# Designing a minibinder against OsmC

The target is osmotically inducible protein OsmC from Bacillales.

Target sequence: MTYVKITGGKMEIGNGAGIQAAGSDEPDRDGLSPKELLEAAVALCVVKSVRAVLERDGVEYDPDEIGAEAVAMKEEGVTNRFSKLDVRLKLPSHLDETYRRKLLVIAERACTIGNTIRSGAAVTTELA

Starting binder sequence: GGLSEEEAYERFFDKLEDIVDDIEEEGEEKGLSEEEMEELFEEREDDIRDIHESVDDIDIAVDWAYDFFMVVIEHAERDA

Structure prediction before any mutation:
């Protein structure tokens, strides 16, 4: 469970372990916007899936060489949702191109957040 | 040569079936029911097709599909 709370004019994002991040109404501010949190969820999920494959294969790697950047976009004619999310994956430099392709293909398809976006999910809101 | 895209996928899928029991056994060891495993195979057909299309060697494609399912099963266990 994740919560968002405004305290003293500051938007706080937390979980069962407490406050984890700052939120913002707008991108590129001191805090993550809703757009940026969606992007981060996908990027983090892809990185998690990449690490799962590497660990399963018993491949040694420097965790500092793994990363992902995600961009959520509205294609022409789309006004009230993101229609495309692009992920750029950084992988350790010692891996050959075939193995990098394996990681990319498996991680993209095994990513739960990516699957959720592709399939859609019911969203309900109620008063607490 | 001249195989259609569907014929090539069918050959890949036939080879994948040789290891389906191993995949199902792992899923059951991780707490997934037989019904959940059946649903997993059905839900992931598009992913398996994409894996097949991403590599030319059919035996390598089967190996990648196996690893894909192992990762998916691991994610399902941790999220349950």

All structures and outcomes here are computed predictions, and none has been confirmed by experiment.

## 1. Asp47Ser

How does Asp47Ser, in binder helix 2, compare with the starting design, the first reference?

It is computed to be favorable, and the mutant becomes the reference. Serine still rests against target Arg109 but gives up the aspartate's salt bridge, and binder Arg44 loses its hydrogen bond to that arginine's backbone. These contacts do not explain the gain.

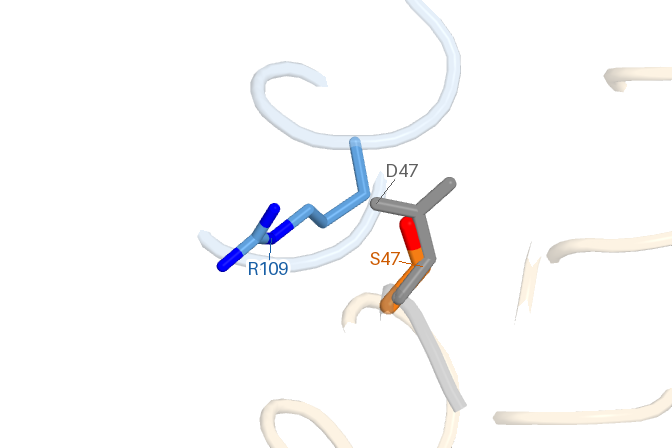
Asp47Ser beside target Arg109, with the old side chain gray, the new one orange and the target blue. Dashes in these pictures mark polar contacts in a single prediction; the text goes by what most predictions agree on, which may be fewer bonds.

## 2. Ile51Leu/Tyr66Ser/Phe68Trp/Val71Ala

What follows from Ile51Leu/Tyr66Ser/Phe68Trp/Val71Ala, spanning helices 2 and 3?

The combination is computed to be strongly unfavorable. In the reference, binder Ile51, Phe68 and Val71 cover a largely nonpolar target surface including Ala52, Val53, Val105, Ile106 and Ala110. The mutant cannot be placed reliably on the target. Disrupted hydrophobic packing is plausible, but no single substitution can be blamed.

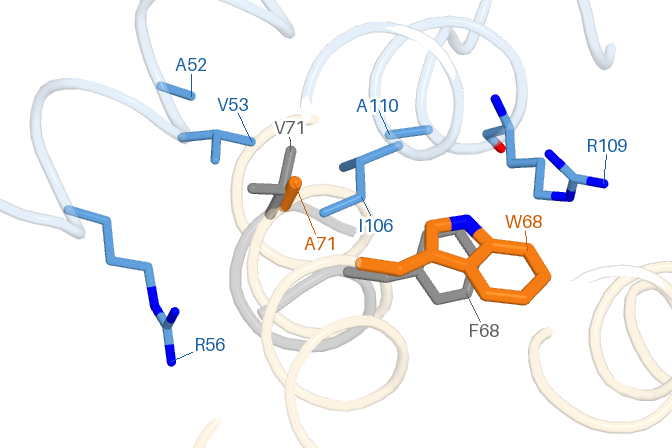
Phe68Trp/Val71Ala with target Ala52, Val53, Ile106, Arg109 and Ala110.

## 3. Arg44Ser/His75Asn

How does the binder fare with Arg44Ser/His75Asn, in helices 2 and 3?

This pair is computed to be favorable and is carried forward. Binder His75 lay against target Lys48 and Ala110 and hydrogen-bonded to Ser49, whereas asparagine bonds to the Ala110 backbone. Binder Arg44 only grazed target Asn115, and serine makes no lasting contact. The new backbone bond may help, though neither substitution is tested alone.

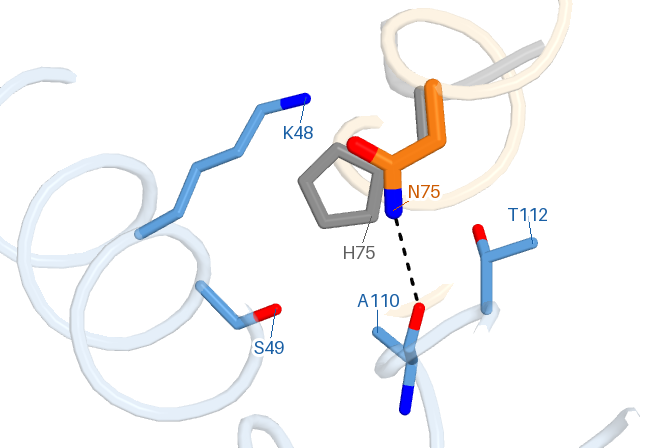
His75Asn with target Lys48, Ser49, Ala110 and Thr112.

## 4. Phe68Gln

What does Phe68Gln do in helix 3?

Glutamine is computed to be highly unfavorable. The phenyl ring lay across target Ile106, Arg109 and Ala110, while glutamine reaches only Ile106. Binder Ser54 and Trp64 also lose their packing against target Val105. A polar amide is probably a poor cover for this nonpolar patch.

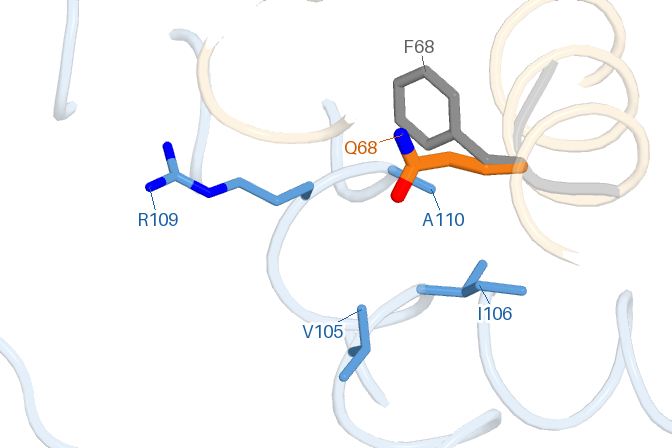
Phe68Gln with target Val105, Ile106, Arg109 and Ala110.

## 5. Phe68Leu

What about Phe68Leu at the same position?

It too is computed to be strongly unfavorable. Leucine keeps the contacts with target Ile106, Arg109 and Ala110, yet binder Ile51, Ser54 and Trp64 all stop packing against target Val105. Hydrophobicity alone seems insufficient, and the ring's size and shape may help seat the surrounding interface.

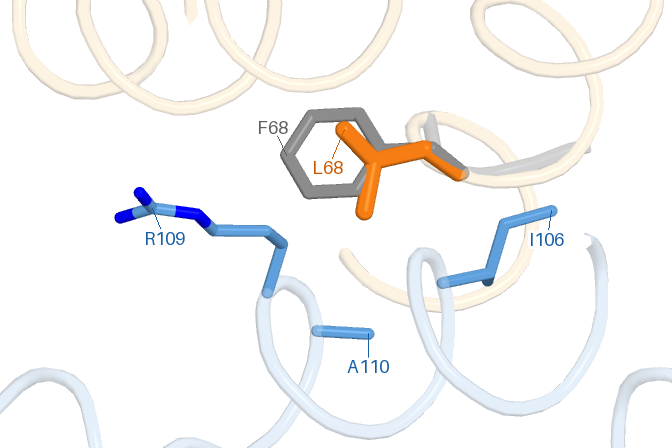
Phe68Leu with target Ile106, Arg109 and Ala110.

## 6. Tyr66Trp/Met70Leu/Val72Ala/Glu74Asn

What is the effect of Tyr66Trp/Met70Leu/Val72Ala/Glu74Asn, all in helix 3?

The set is computed to be very unfavorable. Binder Trp66 engages target Arg56 more than tyrosine did, and Leu70 keeps methionine's contact there, but Ala72 hardly reaches target Ala110. Binder Ile51 and Ser54 also come away from target Val105. Lost nonpolar packing may outweigh the added contact.

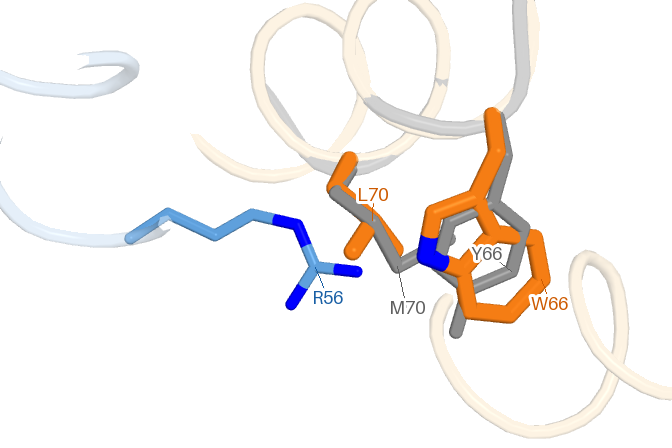
Tyr66Trp/Met70Leu with target Arg56.

## 7. Asp67Asn/Met70Phe

Does Asp67Asn/Met70Phe, in helix 3, help or hurt?

The pair is computed to be unfavorable. Neutral Asn67 avoids the aspartate's like-charge approach to target Asp57 but forfeits the salt bridge to target Lys102. Binder Phe70 still meets target Arg56, while binder Phe68 loses target Ile106. Either the missing charge or the bulkier ring could be responsible.

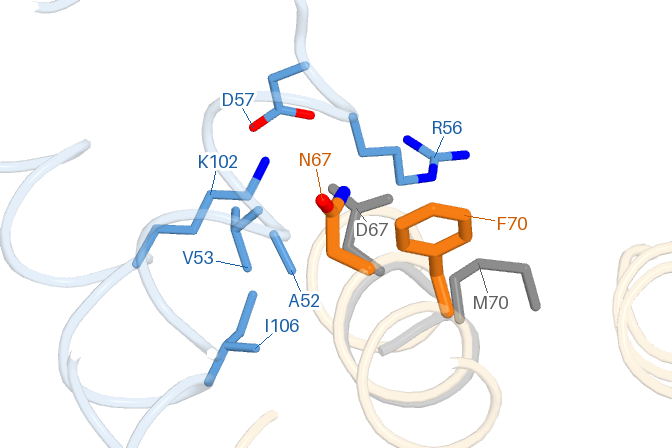
Asp67Asn/Met70Phe with target Arg56, Asp57, Lys102 and Ile106.

## 8. Asp67Arg/Phe68Tyr/Glu74Gly/Arg78His

How does the helix 3 mutant Asp67Arg/Phe68Tyr/Glu74Gly/Arg78His compare?

It is computed to be unfavorable. Binder Arg67 packs broadly and forms a salt bridge with target Asp57, but brings positive charge near target Arg56 and Lys102. Binder Tyr68 lacks phenylalanine's contact with target Ile106, and glycine may weaken the helix. Added contacts need not improve a design.

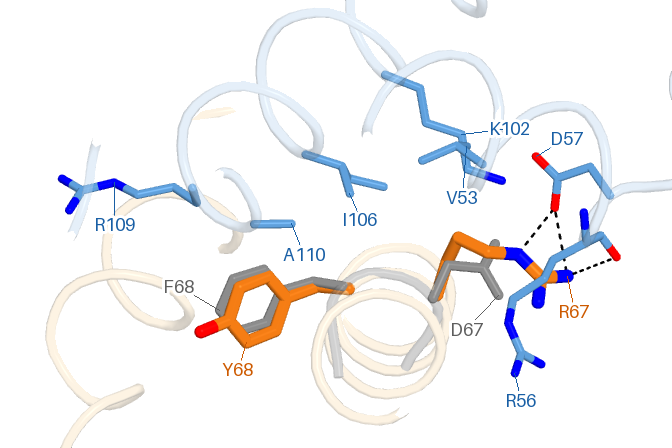
Asp67Arg/Phe68Tyr with target Arg56, Asp57, Lys102, Ile106 and Arg109.

## 9. Asp50Glu/Ser54Phe/Val72Met/Glu74Leu

What happens with Asp50Glu/Ser54Phe/Val72Met/Glu74Leu, across helices 2 and 3?

Together they are computed to be unfavorable. Binder Glu50 retains the salt bridge to target Arg109 but nears the like-charged Glu108. Binder Phe54 leans on target Arg101 and Val105, without the backbone hydrogen bond to Arg101 seen with serine. Binder Ile51 and Trp64 lose target Val105. Any of these changes could contribute.

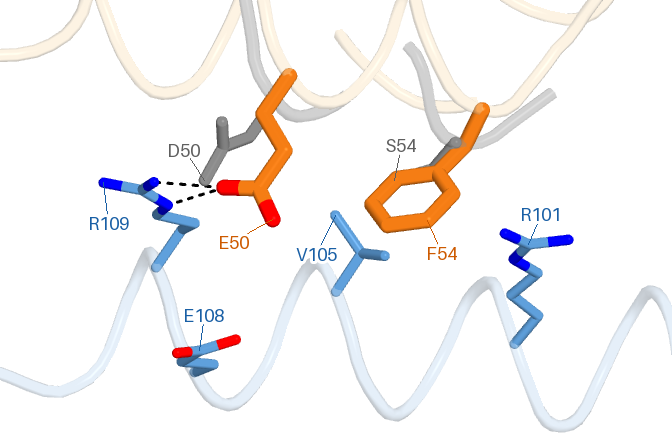
Asp50Glu/Ser54Phe with target Arg101, Val105, Glu108 and Arg109.

## 10. Tyr66Asn/Asp67Phe/Phe68Ser/Asp79Ser

Where does Tyr66Asn/Asp67Phe/Phe68Ser/Asp79Ser, in helix 3, leave the design?

This mutant is computed to be strongly unfavorable. No dependable bound arrangement emerges, so its contacts are unknown. It removes both the aspartate paired with target Lys102 and the ring covering target Ile106 and Ala110, which may account for the decline.

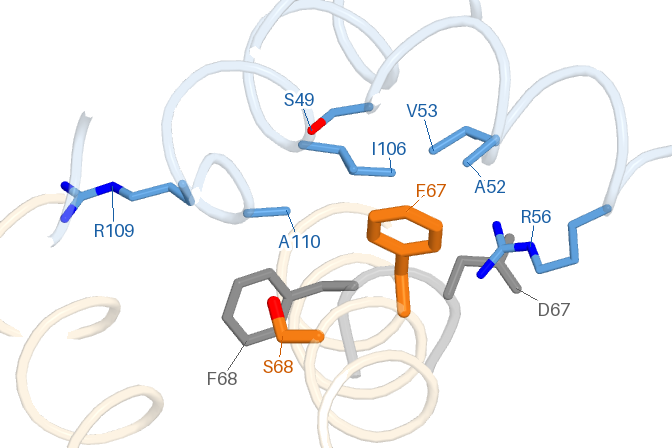
Asp67Phe/Phe68Ser with target Arg56, Ile106, Arg109 and Ala110.

## 11. Asp46Glu/Asp67Phe/Met70Phe/Asn75Arg

What comes of Asp46Glu/Asp67Phe/Met70Phe/Asn75Arg, in helices 2 and 3?

The change is computed to be very unfavorable. Binder Arg75 keeps the bond to the target Ala110 backbone and adds hydrogen bonds to Ser49 and the Cys45 backbone. However, binder Phe67 cannot form a salt bridge with target Lys102, and binder Ile51 and Phe68 lose target Val105 and Ile106, respectively. These losses may outweigh the new bonds.

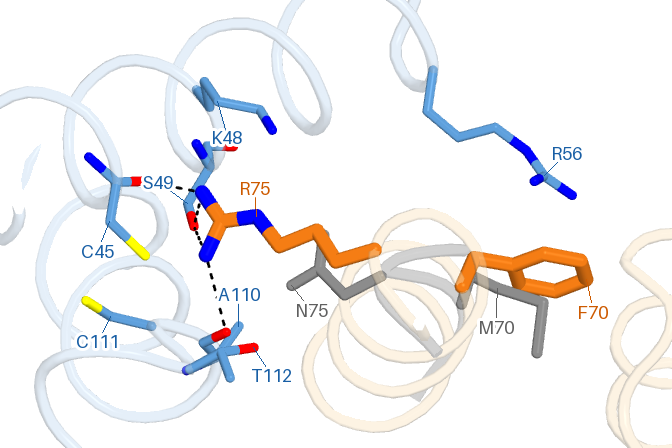
Met70Phe/Asn75Arg with target Cys45, Ser49, Arg56 and Ala110.

## 12. Glu29Lys/Ile48Val

How does Glu29Lys/Ile48Val, in helices 1 and 2, perform?

It is computed to be about neutral, so the reference stays. Neither position touches the target consistently before or after, which probably explains why even a charge reversal is tolerated.

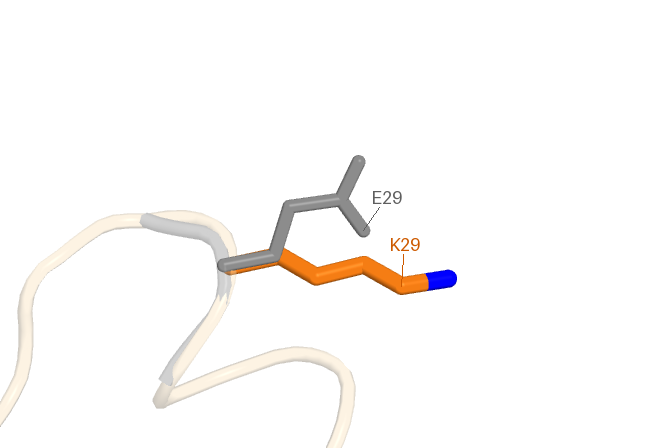
Glu29Lys, with no target residue near enough to draw.

## 13. Gly1Asn/Ile48Leu/Tyr66Val/Arg78Asp

What results from Gly1Asn/Ile48Leu/Tyr66Val/Arg78Asp, at the N-terminus and in helices 2 and 3?

The mutant is computed to be favorable and becomes the reference. Binder Arg78 held a positive charge near target Lys48, whereas aspartate packs against that lysine and forms a salt bridge. Binder Asp79 gains a hydrogen bond to target Thr112, and binder Val71 now meets target Ser49. The other new residues make no lasting target contact, so the charge reversal is the likeliest explanation, though it is not isolated.

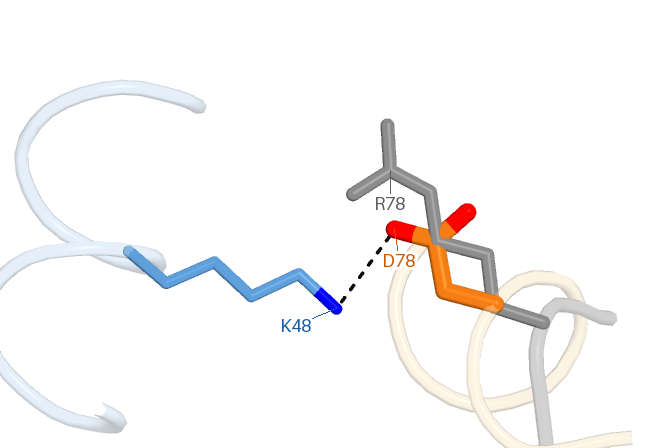
Arg78Asp with target Lys48.

## 14. Ser47Asp/Asp67Tyr/Val71Thr/Asn75Trp

Does Ser47Asp/Asp67Tyr/Val71Thr/Asn75Trp, in helices 2 and 3, help or hurt?

These substitutions are computed to be highly unfavorable. Binder Asp47 regains its salt bridge to target Arg109, but Tyr67 gives up those to target Arg56 and Lys102. Binder Thr71 loses target Ala52 and Ile106, and Trp75 lacks the bond to the target Ala110 backbone. The cost may be shared among these losses.

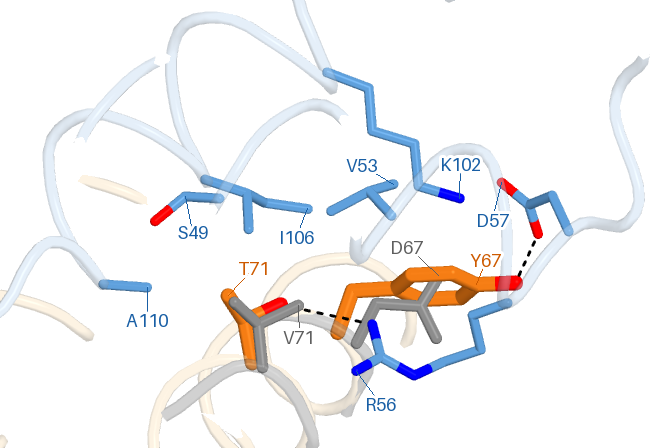
Asp67Tyr/Val71Thr with target Ser49, Arg56, Asp57, Lys102 and Ile106.

## 15. Asp14Glu

What does Asp14Glu do in helix 1?

Its effect is computed to be negligible, and it is not kept. Both side chains are acidic, and neither settles against the target.

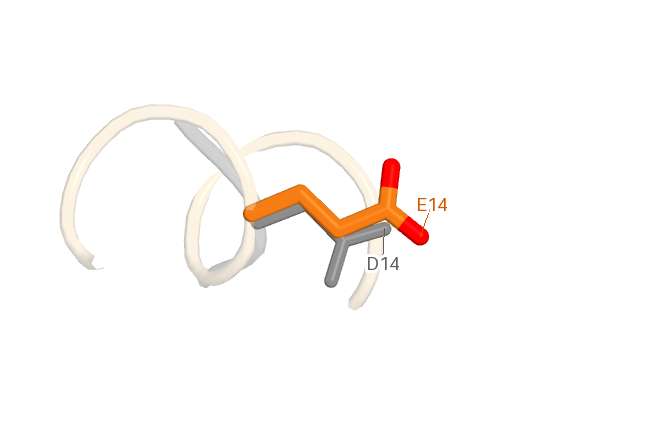
Asp14Glu, with no target residue within drawing range.

## 16. Leu16Val

How does Leu16Val, also in helix 1, compare?

Valine is computed to be roughly equivalent, leaving the reference unchanged. Like leucine, it has no stable contact with the target.

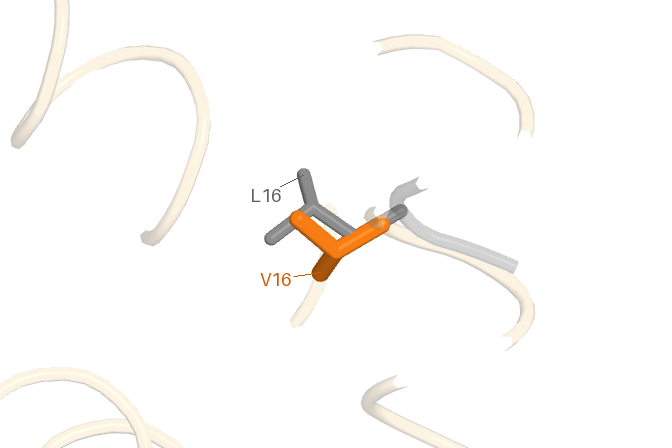
Leu16Val, with no target residue close enough to show.

## 17. Ile60Leu

What is the effect of Ile60Leu in helix 3?

The substitution is computed to be essentially neutral and is not retained. Isoleucine made no consistent contact, and leucine merely brushes target Thr98, apparently too lightly to matter.

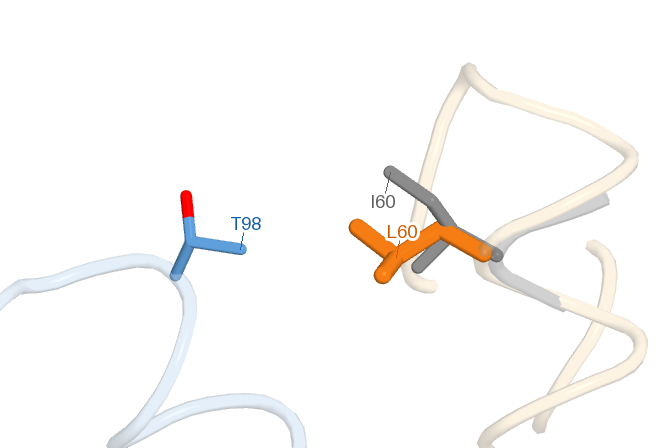
Ile60Leu with target Thr98.

## What the predictions favor

The best design is mutant 13, which carries Gly1Asn/Arg44Ser/Asp47Ser/Ile48Leu/Tyr66Val/His75Asn/Arg78Asp. It is computed to be far more favorable than the start, with a confidently predicted interface.

Its sequence: NGLSEEEAYERFFDKLEDIVDDIEEEGEEKGLSEEEMEELFEESEDSLRDIHESVDDIDIAVDWAVDFFMVVIENAEDDA

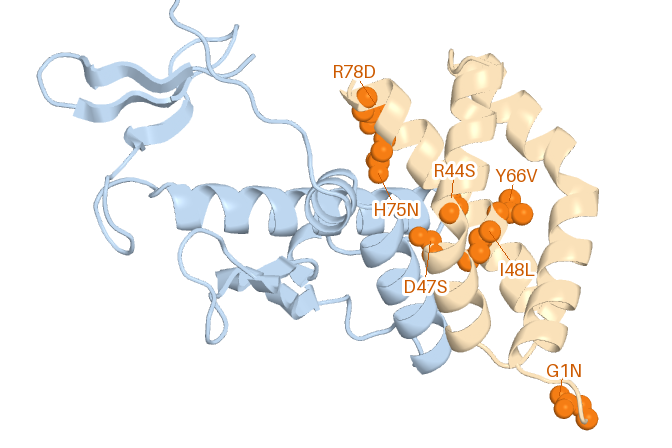
The final complex, with the target pale blue, the binder pale orange and side chains that differ from the start as orange spheres.

The predictions favor a nonpolar center on binder helix 3. Phe68, over target Ile106, Arg109 and Ala110, has the clearest support, since both glutamine and leucine alone are strongly unfavorable. Binder Val71 and Val72 flank it, and Met70 lies against target Arg56. Binder Ile51, Ser54 and Trp64 cover target Val105, packing that many unfavorable mutants partly lose.

Around this center, the predictions favor short acidic side chains facing the target's basic ones: binder Asp50 with Arg109, Asp67 with Arg56 and Lys102, and Asp78 with Lys48. Position 47 is an exception, where serine is preferred to aspartate. A compact polar residue appears to suit position 75, hydrogen-bonding to target Ser49 and the Ala110 backbone. Apart from positions 47 and 68, these preferences rest on modelled contacts and combined substitutions.

The predictions argue against replacing binder Phe68, shrinking the neighboring valines, removing the charge at position 67, or adding bulky residues that gain contacts at the expense of the central packing.